Target, a STAS domain-containing protein from Acidobacteriota: MLTIGKRFEEAGAVTLSLAGKFSGGCIGELRRAIDAARRKHQQVVIDLGEVTLIDRPCLQFLADQIRRDIKLVNCPEYIQPWICRESSG

Starting nanobody binder, numbered sequentially along the chain: QVKLEESGGGLVQAGGSLRLSCAASGSISGINEVGWFRQAPGKEREFVADIEISTGRAYYADSVKGRFTIYRDNYKNTVYLQMNSLKPEDTAVYYCNAWDDDNVEEYWGQGTQVTVSS

The two are predicted to dock like this:
């Protein structure tokens, strides 16, 4: 079960805080939140600090978002190499 | 479901002012953002202003900063856009937009026409 929290930051940024299991069924909700923020010209930051599990479809989705200027913070060390590889593919 | 009703549009001379209203009804407990977008004929819909309901914090597009003010009614489910120093470039259909934190969903109003004559 994934929970998406939203926090407004200074300078027109918004942080989407993910908590729980980020599996392929949750991509739609996260995409809607990202798209809504981008329409408001908000810089999106995704906070992965409370994520307990990520599957490969979600890793690929995050990699695609990084190429679209989405910033990730608090990434577990085990996913950073995956994110770089997925975003270059 | 959430229903958004815009009002307050109209015709105004350059330099004038208008106040738009967006009244929300229905299942609104999760709505924590309400904002405004606008669309001129033949152009993409563009962001104008947004307010976080829980805090009253507002955010504006650069093109309207200093001229437009978004604020909430403390007693109603209504958000206002005060538009001052209007320019012909502000002519557009203005749409209310709401974001539901709980359902991770977005809602739109039907739009209200603002026309600024020179």
């Amino acid at each position: 079960m994934l929970t998406i929290g939203k926090r407004f930051e200074e300078a027109g940024a918004v942080t989407l805080s993910l908590a729980g299991k980020f599996s392929g069924g949750c991509i739609g909700e996260l995409r809607r939140a990202i798209d809504a923020a981008r329409r408001k010209h908000q810089q999106v930051v995704i906070d992965l600090g409370e994520v307990t599990l990520i599957d490969r479809p979600c890793l690929q989705f995050l990699a695609d978002q990084i190429r679209r200027d989405i910033k990730l913070v608090n990434c577990p060390e085990y996913i950073q190499p995956w994110i770089c590889r997925e975003s270059s593919g | 479901q959430v229903k958004l009703e815009e009002s307050g549009g109209g015709l105004v001379q350059a330099g004038g002012s208008l106040r738009l209203s967006c009244a929300a009804s229905g299942s609104i407990s999760g709505i924590n953002e309400v904002g405004w977008f606008r669309q001129a004929p033949g152009k993409e819909r563009e962001f104008v202003a947004d307010i976080e309901i829980s805090t009253g914090r507002a955010y504006y597009a650069d093109s309207v900063k200093g001229r437009f003010t978004i604020y909430r009614d403390n007693y109603k489910n209504t958000v206002y856009l005060q538009m001052n120093s209007l320019k012909p470039e502000d002519t557009a259909v203005y749409y209310c937009n709401a974001w539901d934190d709980d359902n991770v969903e977005e809602y739109w109003g039907q739009g209200t026409q603002v026309t600024v004559s020179s």

All structures and binding outcomes here are computed rather than measured.

Does Asp50→Glu/Asn97→Gln/Glu106→Asp loosen the binder's predicted hold on the target?

Result: Yes, greatly. In the starting design, binder Asp50 and Glu106 form salt bridges with target Lys40 and Arg39, respectively, while Asn97 only grazes that lysine. The variant cannot be placed reliably on the target, so no single mutation can be blamed. The starting design remains the baseline, which changes only when a design improves on it.

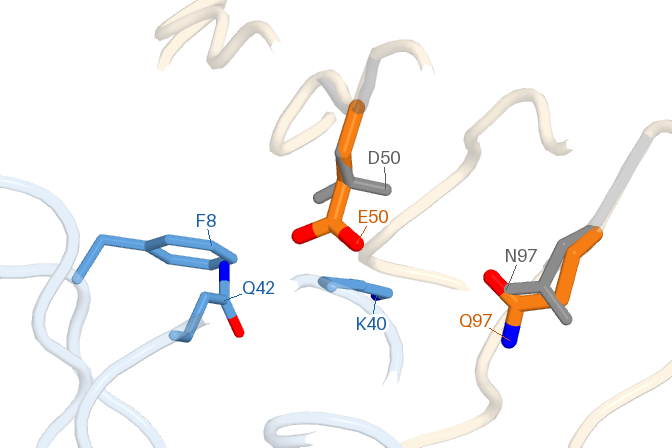
Asp50→Glu/Asn97→Gln laid onto the earlier pose, with old side chains gray, new ones orange, and target Phe8, Lys40 and Gln42 blue. Here and below, any dashes link polar atoms that lie close in one sampled model; the text goes by what most predictions agree on, which may be fewer bonds.

Is Asn32→Asp expected to make the nanobody a weaker binder?

Result: Yes, much weaker. Binder Asn32, in CDR1, has no lasting target contact, and the variant has no dependable pose, so contacts do not explain the loss.

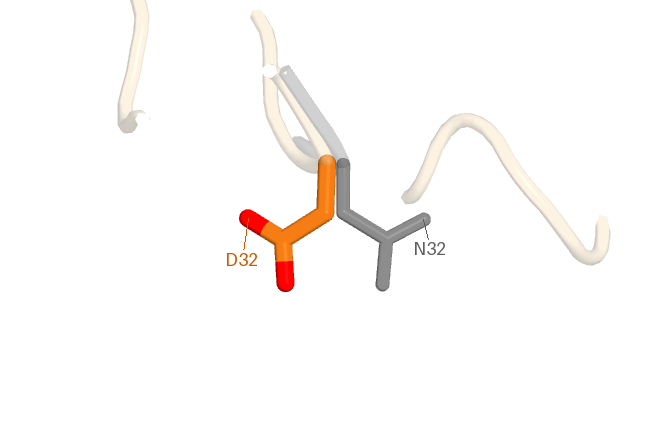
Asn32→Asp, with no target residue near enough to draw.

Is Tyr59→Ser/Val104→Thr a stronger predicted binder than the baseline?

Result: No, weaker. In CDR2, the small serine loses the tyrosine's contact with target Gly12. In CDR3, Thr104 adds a hydrogen bond to target Glu29 but lacks the backbone hydrogen bond that valine makes to target Arg32. Either loss may matter.

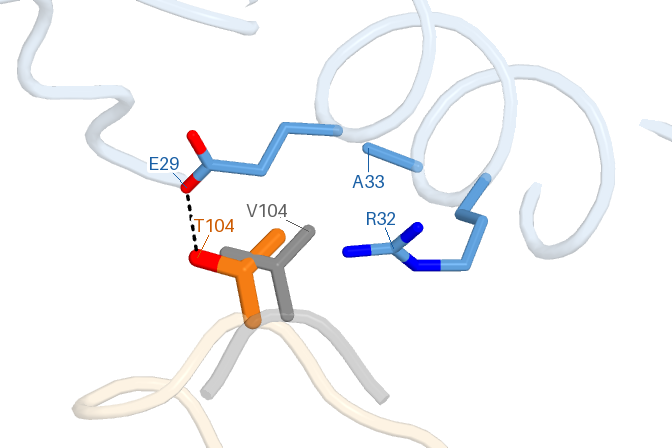
Val104→Thr with target Glu29, Arg32 and Ala33.

Is Asp50→Glu/Tyr59→Lys/Val104→Thr predicted to strengthen or weaken binding?

Result: To weaken it sharply. The original residues touch target Lys40, Gly12 and Glu29, respectively, and their replacements cannot be placed with confidence. Both designs containing Glu50 fare badly, but neither isolates it.

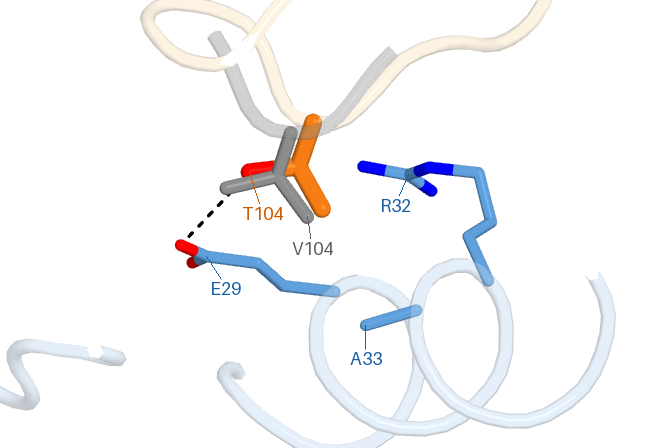
Val104→Thr beside target Glu29, Arg32 and Ala33.

How does Asp101→Asn affect the computed favourability of binding?

Result: It goes up. Binder Asp101, in CDR3, only brushes target Lys6, whereas asparagine rests against target Gly5 and Lys6 and hydrogen-bonds to the lysine's backbone. An amide can donate a hydrogen bond, which may suit this strand better than a carboxylate. Binder Val104 also reaches target Ile4, while Tyr59 leaves target Gly12. This design becomes the baseline.

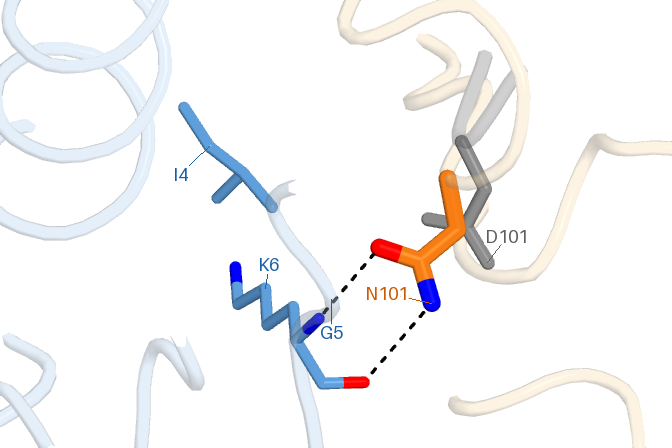
Asp101→Asn with target Ile4, Gly5 and Lys6.

Does Arg57→Val/Tyr59→Arg/Glu106→Ser compromise predicted recognition of the target?

Result: Yes, severely. Binder Arg57 and Tyr59 make only glancing contacts in the baseline, but Glu106 pairs with target Arg39. Serine cannot form that salt bridge, which is one possible cause, though there is no reliable pose to examine.

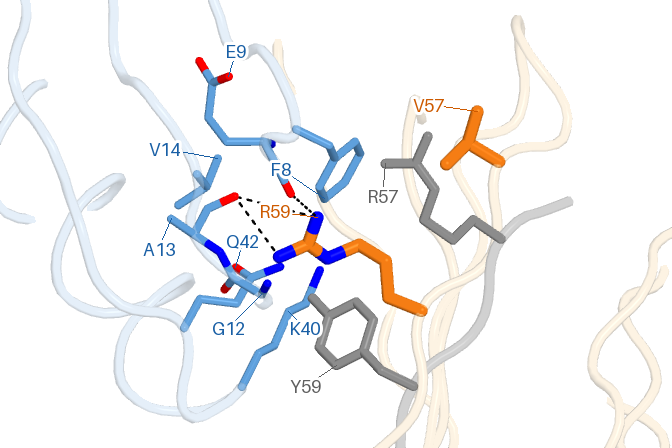
Arg57→Val/Tyr59→Arg with target residues including Phe8, Glu9, Gly12 and Lys40.

Does Glu52→Asn/Asn97→Lys reduce the binder's modelled hold on the target?

Result: Yes, by a wide margin. Binder Glu52 lies against target Phe8, and Asn97 sits near target Lys40. A lysine at 97 might be repelled there, but the variant's placement is uncertain and the mutations are not tested separately.

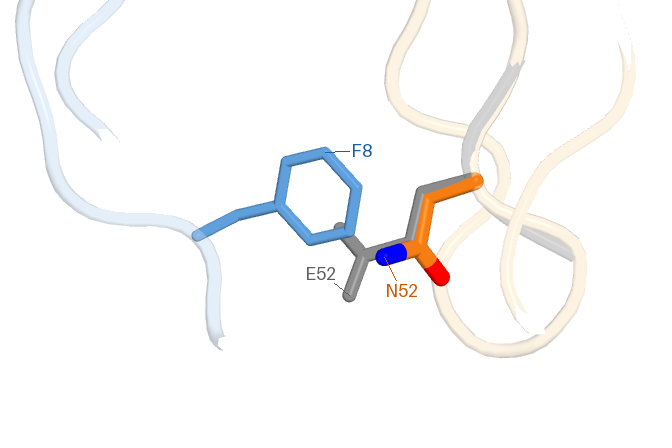
Glu52→Asn laid onto the earlier pose, with target Phe8.

Does Glu106→Asp make the nanobody a weaker predicted binder?

Result: Yes, far weaker. The shorter acid keeps the salt bridge to target Arg39, yet binder Asn101 loses its packing and hydrogen bond with target Lys6, and Val104 leaves target Ile4. A new contact between binder Tyr59 and target Phe8 does not compensate. Maintaining the bridge with less reach may pull CDR3 off the target strand.

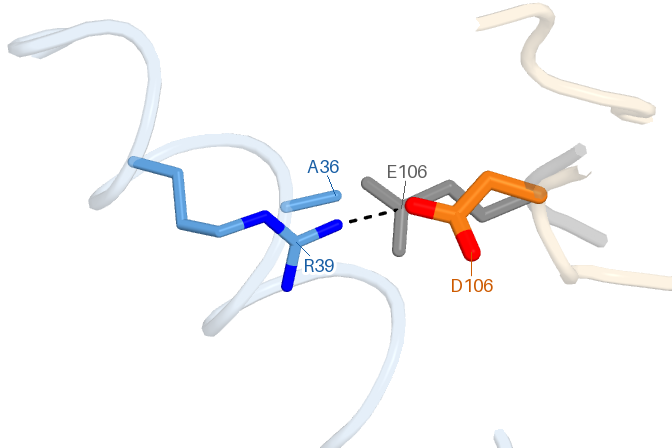
Glu106→Asp with target Ala36 and Arg39.

Is Asp50→Arg/Glu106→Asp expected to bind more strongly than the baseline?

Result: No, much more weakly. The binder's salt-bridge partners for target Lys40 and Arg39 both change, and no trustworthy pose emerges. Arginine may repel that lysine, but Glu106→Asp is already very costly alone.

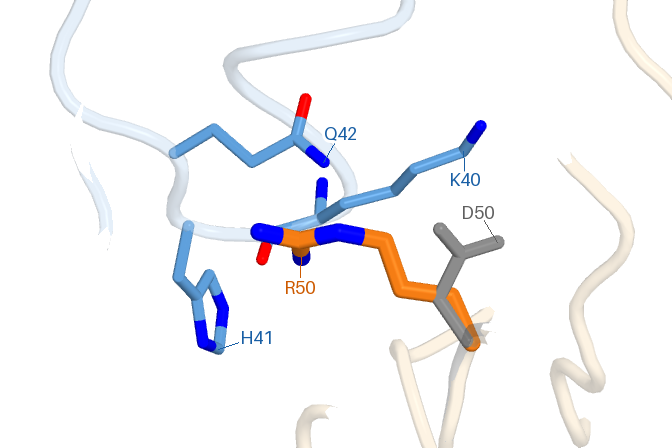
Asp50→Arg laid onto the earlier pose, with target Lys40, His41 and Gln42.

Is Asp50→Tyr/Glu52→Val predicted to strengthen or weaken binding?

Result: To strengthen it. Binder position 50 gives up its salt bridge to target Lys40, but the tyrosine lies against that lysine and target Gln42, hydrogen-bonding to the latter. Val52 keeps the contact with target Phe8, whose ring plausibly prefers a nonpolar neighbour. Binder Tyr59 regains target Gly12, while Asn101 and Val104 lose target Lys6 and Ile4, respectively. The two mutations share the credit and enter the baseline.

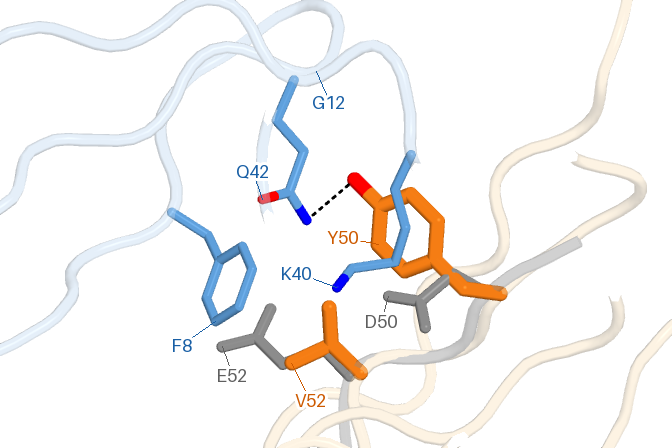
Asp50→Tyr/Glu52→Val with target Phe8, Gly12, Lys40 and Gln42.

How does Val104→Tyr affect the computed favourability of binding?

Result: It stays about the same. Tyrosine preserves the contacts with target Glu29 and Arg32, and also lies against target Ile4 and hydrogen-bonds to its backbone. The added contacts bring no clear gain, so the baseline keeps valine.

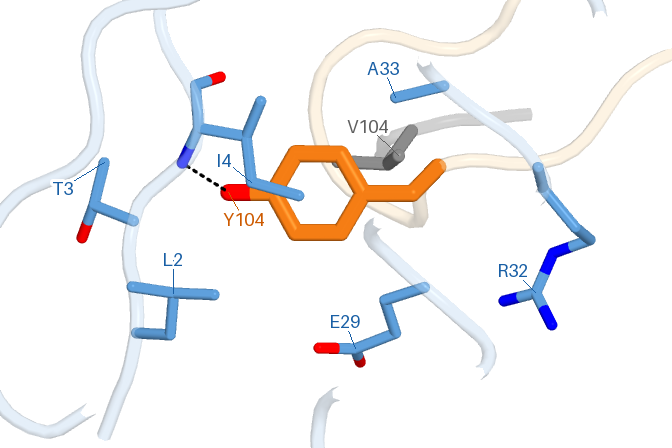
Val104→Tyr with target residues including Ile4, Glu29 and Arg32.

Does Asn32→Asp/Glu33→Asp/Val104→Tyr compromise predicted recognition?

Result: No, recognition improves. Binder Asn32 only skims target Phe8, whereas Asp32 settles against target Phe8 and Lys6 and forms a salt bridge with the lysine. Binder Asp33 retains the salt bridges to target Lys6 and Lys40 and adds packing against the latter. Tyr104 again reaches target Ile4. Binder Asn101 now hydrogen-bonds to that residue's backbone too, and both it and Trp99 gain contact with target Lys6.

Asn32→Asp alone is harmful in the starting design and Val104→Tyr alone is neutral, so the gain may reflect the shorter acid at 33 or the combined context. All three mutations join the baseline.

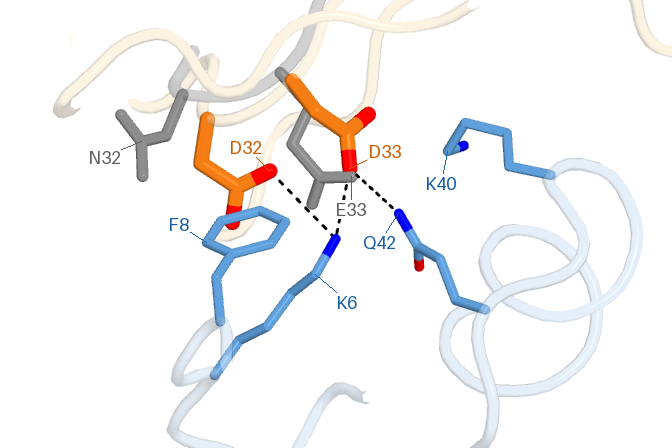
Asn32→Asp/Glu33→Asp with target Lys6, Phe8, Lys40 and Gln42.

Does Tyr104→Pro/Glu105→Asp loosen the predicted hold on the target?

Result: Yes, greatly. Proline still touches target Glu29 but loses target Ile4 and the backbone hydrogen bond to target Arg32. Its rigid ring may distort the loop. Binder Asp105 keeps glutamate's salt bridge to that arginine, though its shorter reach could also contribute.

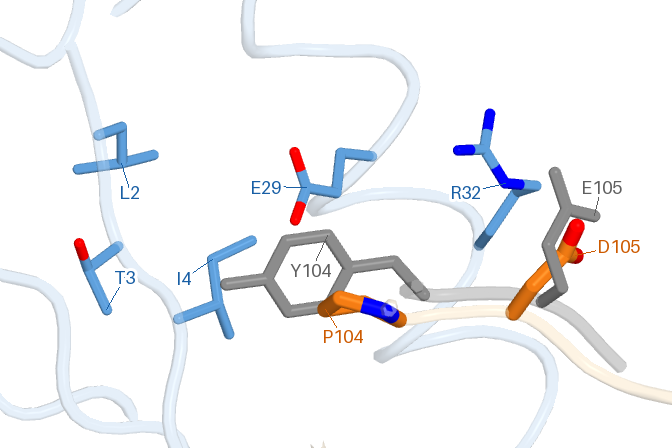
Tyr104→Pro/Glu105→Asp with target residues including Ile4, Glu29 and Arg32.

Is Trp99→Leu/Asn103→His/Tyr104→Glu expected to make a weaker binder?

Result: Yes, a much weaker one. Binder Trp99 spans target Lys6 on the strand and Arg32, Ala33 and Ala36 on the helix. The variant sits differently, with leucine touching only target Gly28 and Arg32. Binder position 103 loses a faint contact with that arginine, and Glu104 keeps only the backbone hydrogen bond to it. Removing both aromatic rings probably costs the packing that links strand and helix.

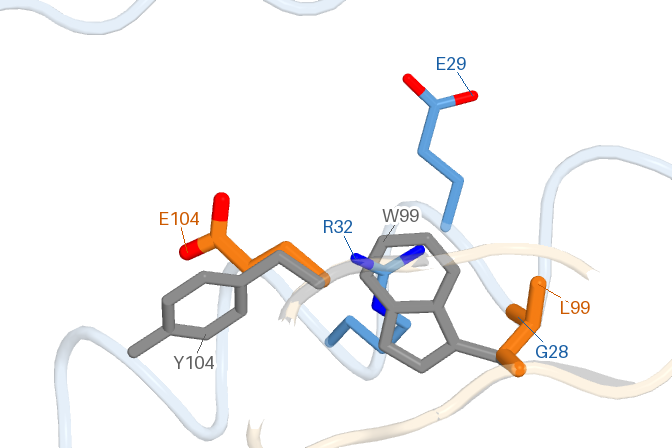
Trp99→Leu/Tyr104→Glu with target Gly28, Glu29 and Arg32, the old binder laid onto the new pose.

Is Tyr50→Asp/Val52→Glu a stronger predicted binder than the baseline?

Result: No, weaker. Binder position 50 recovers its salt bridge to target Lys40 but loses target Gln42, while Glu52 still touches target Phe8. Binder Asp32 and Asp33 both lose packing, suggesting that the tyrosine and valine pair also helps seat CDR1.

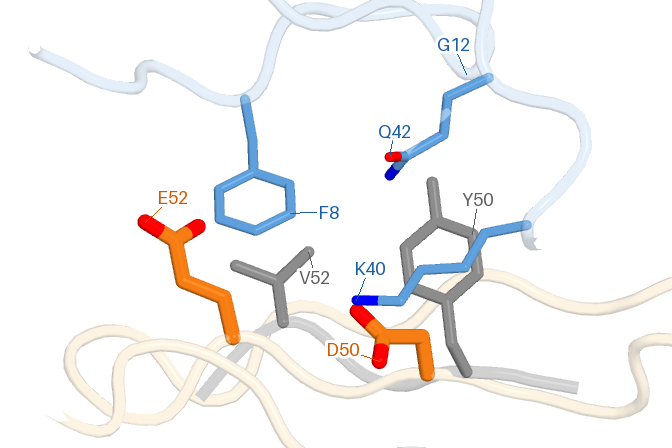
Tyr50→Asp/Val52→Glu with target Phe8, Gly12, Lys40 and Gln42.

Is Asp32→Trp/Tyr104→Met/Glu106→Trp predicted to strengthen or weaken binding?

Result: To weaken it severely. Bulky neutral rings replace the acids paired with target Lys6 and Arg39, and methionine lacks the hydroxyl that tyrosine can offer target Ile4. Lost charge pairing or crowding could be responsible, but no reliable pose distinguishes them.

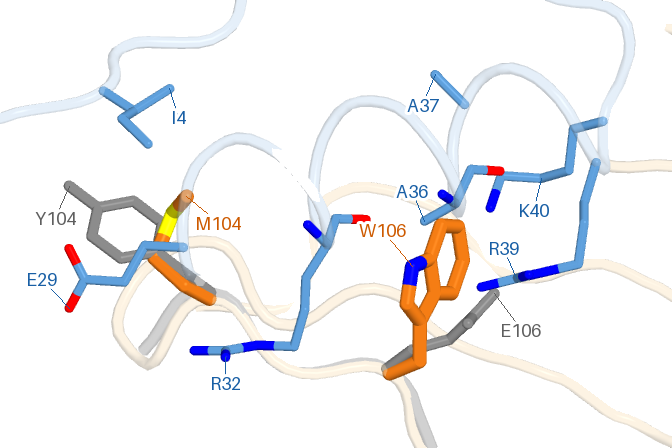
Tyr104→Met/Glu106→Trp laid onto the earlier pose, with target residues including Ile4, Glu29, Arg32 and Arg39.

How does Asp32→Asn/Tyr50→Asp/Tyr104→Leu affect the computed favourability of binding?

Result: It falls steeply. The mutations remove an acid paired with target Lys6, a ring against target Lys40 and Gln42, and another against target Ile4. Disturbing all three loops may be too much, although the variant's own contacts are uncertain.

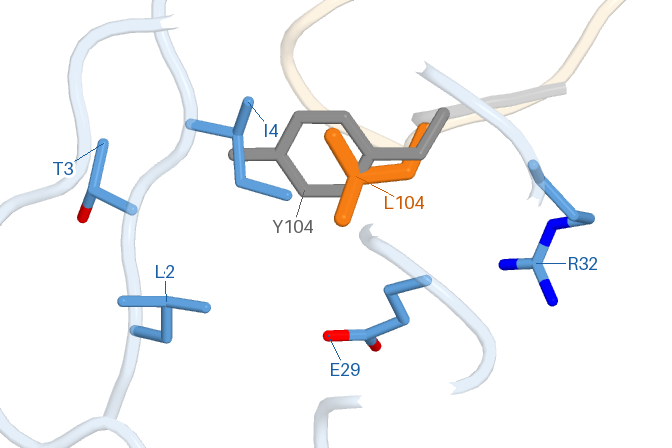
Tyr104→Leu with target residues including Ile4, Glu29 and Arg32.

The best design overall carries Asn32→Asp/Glu33→Asp/Asp50→Tyr/Glu52→Val/Asp101→Asn/Val104→Tyr. Its interface is modelled with confidence, and it is predicted to bind far better than the start.

Final sequence: QVKLEESGGGLVQAGGSLRLSCAASGSISGIDDVGWFRQAPGKEREFVAYIVISTGRAYYADSVKGRFTIYRDNYKNTVYLQMNSLKPEDTAVYYCNAWDNDNYEEYWGQGTQVTVSS

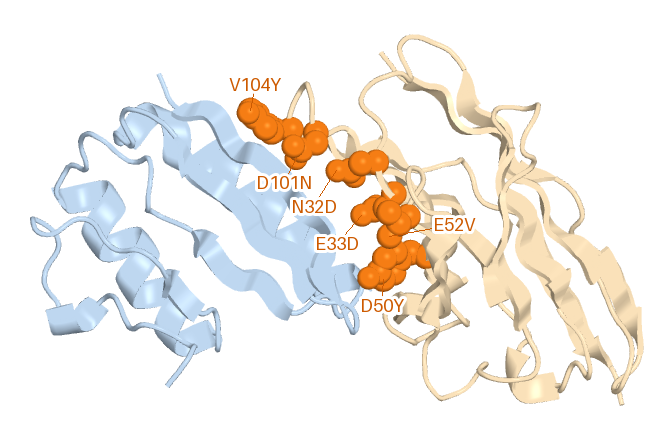
The final complex, target pale blue and binder pale orange, with side chains that differ from the start as orange spheres.

The predictions favor a binder that meets this target's positive charges with well-placed acids: Asp32 and Asp33 for target Lys6, Asp33 also for target Lys40, Glu105 for target Arg32, and Glu106 for target Arg39. In CDR2 they prefer uncharged packing, with Tyr50 against target Lys40 and Gln42 and Val52 against target Phe8. Framework Phe37 and Phe47 add packing around that same lysine.

In CDR3, the favored design keeps the broad ring of Trp99 between the target's strand and helix, and the amide of Asn101 along the strand backbone. Binder position 104 accepts valine or tyrosine, both preserving the backbone hydrogen bond to target Arg32.

The predictions argue most directly against shortening binder Glu106 or restoring the acid pair at 50 and 52. Combined mutations also suggest caution over shrinking Trp99 or placing proline at 104. Charge matching alone is a poor guide, since binder Asp32 is harmful in one setting and part of the best design in another.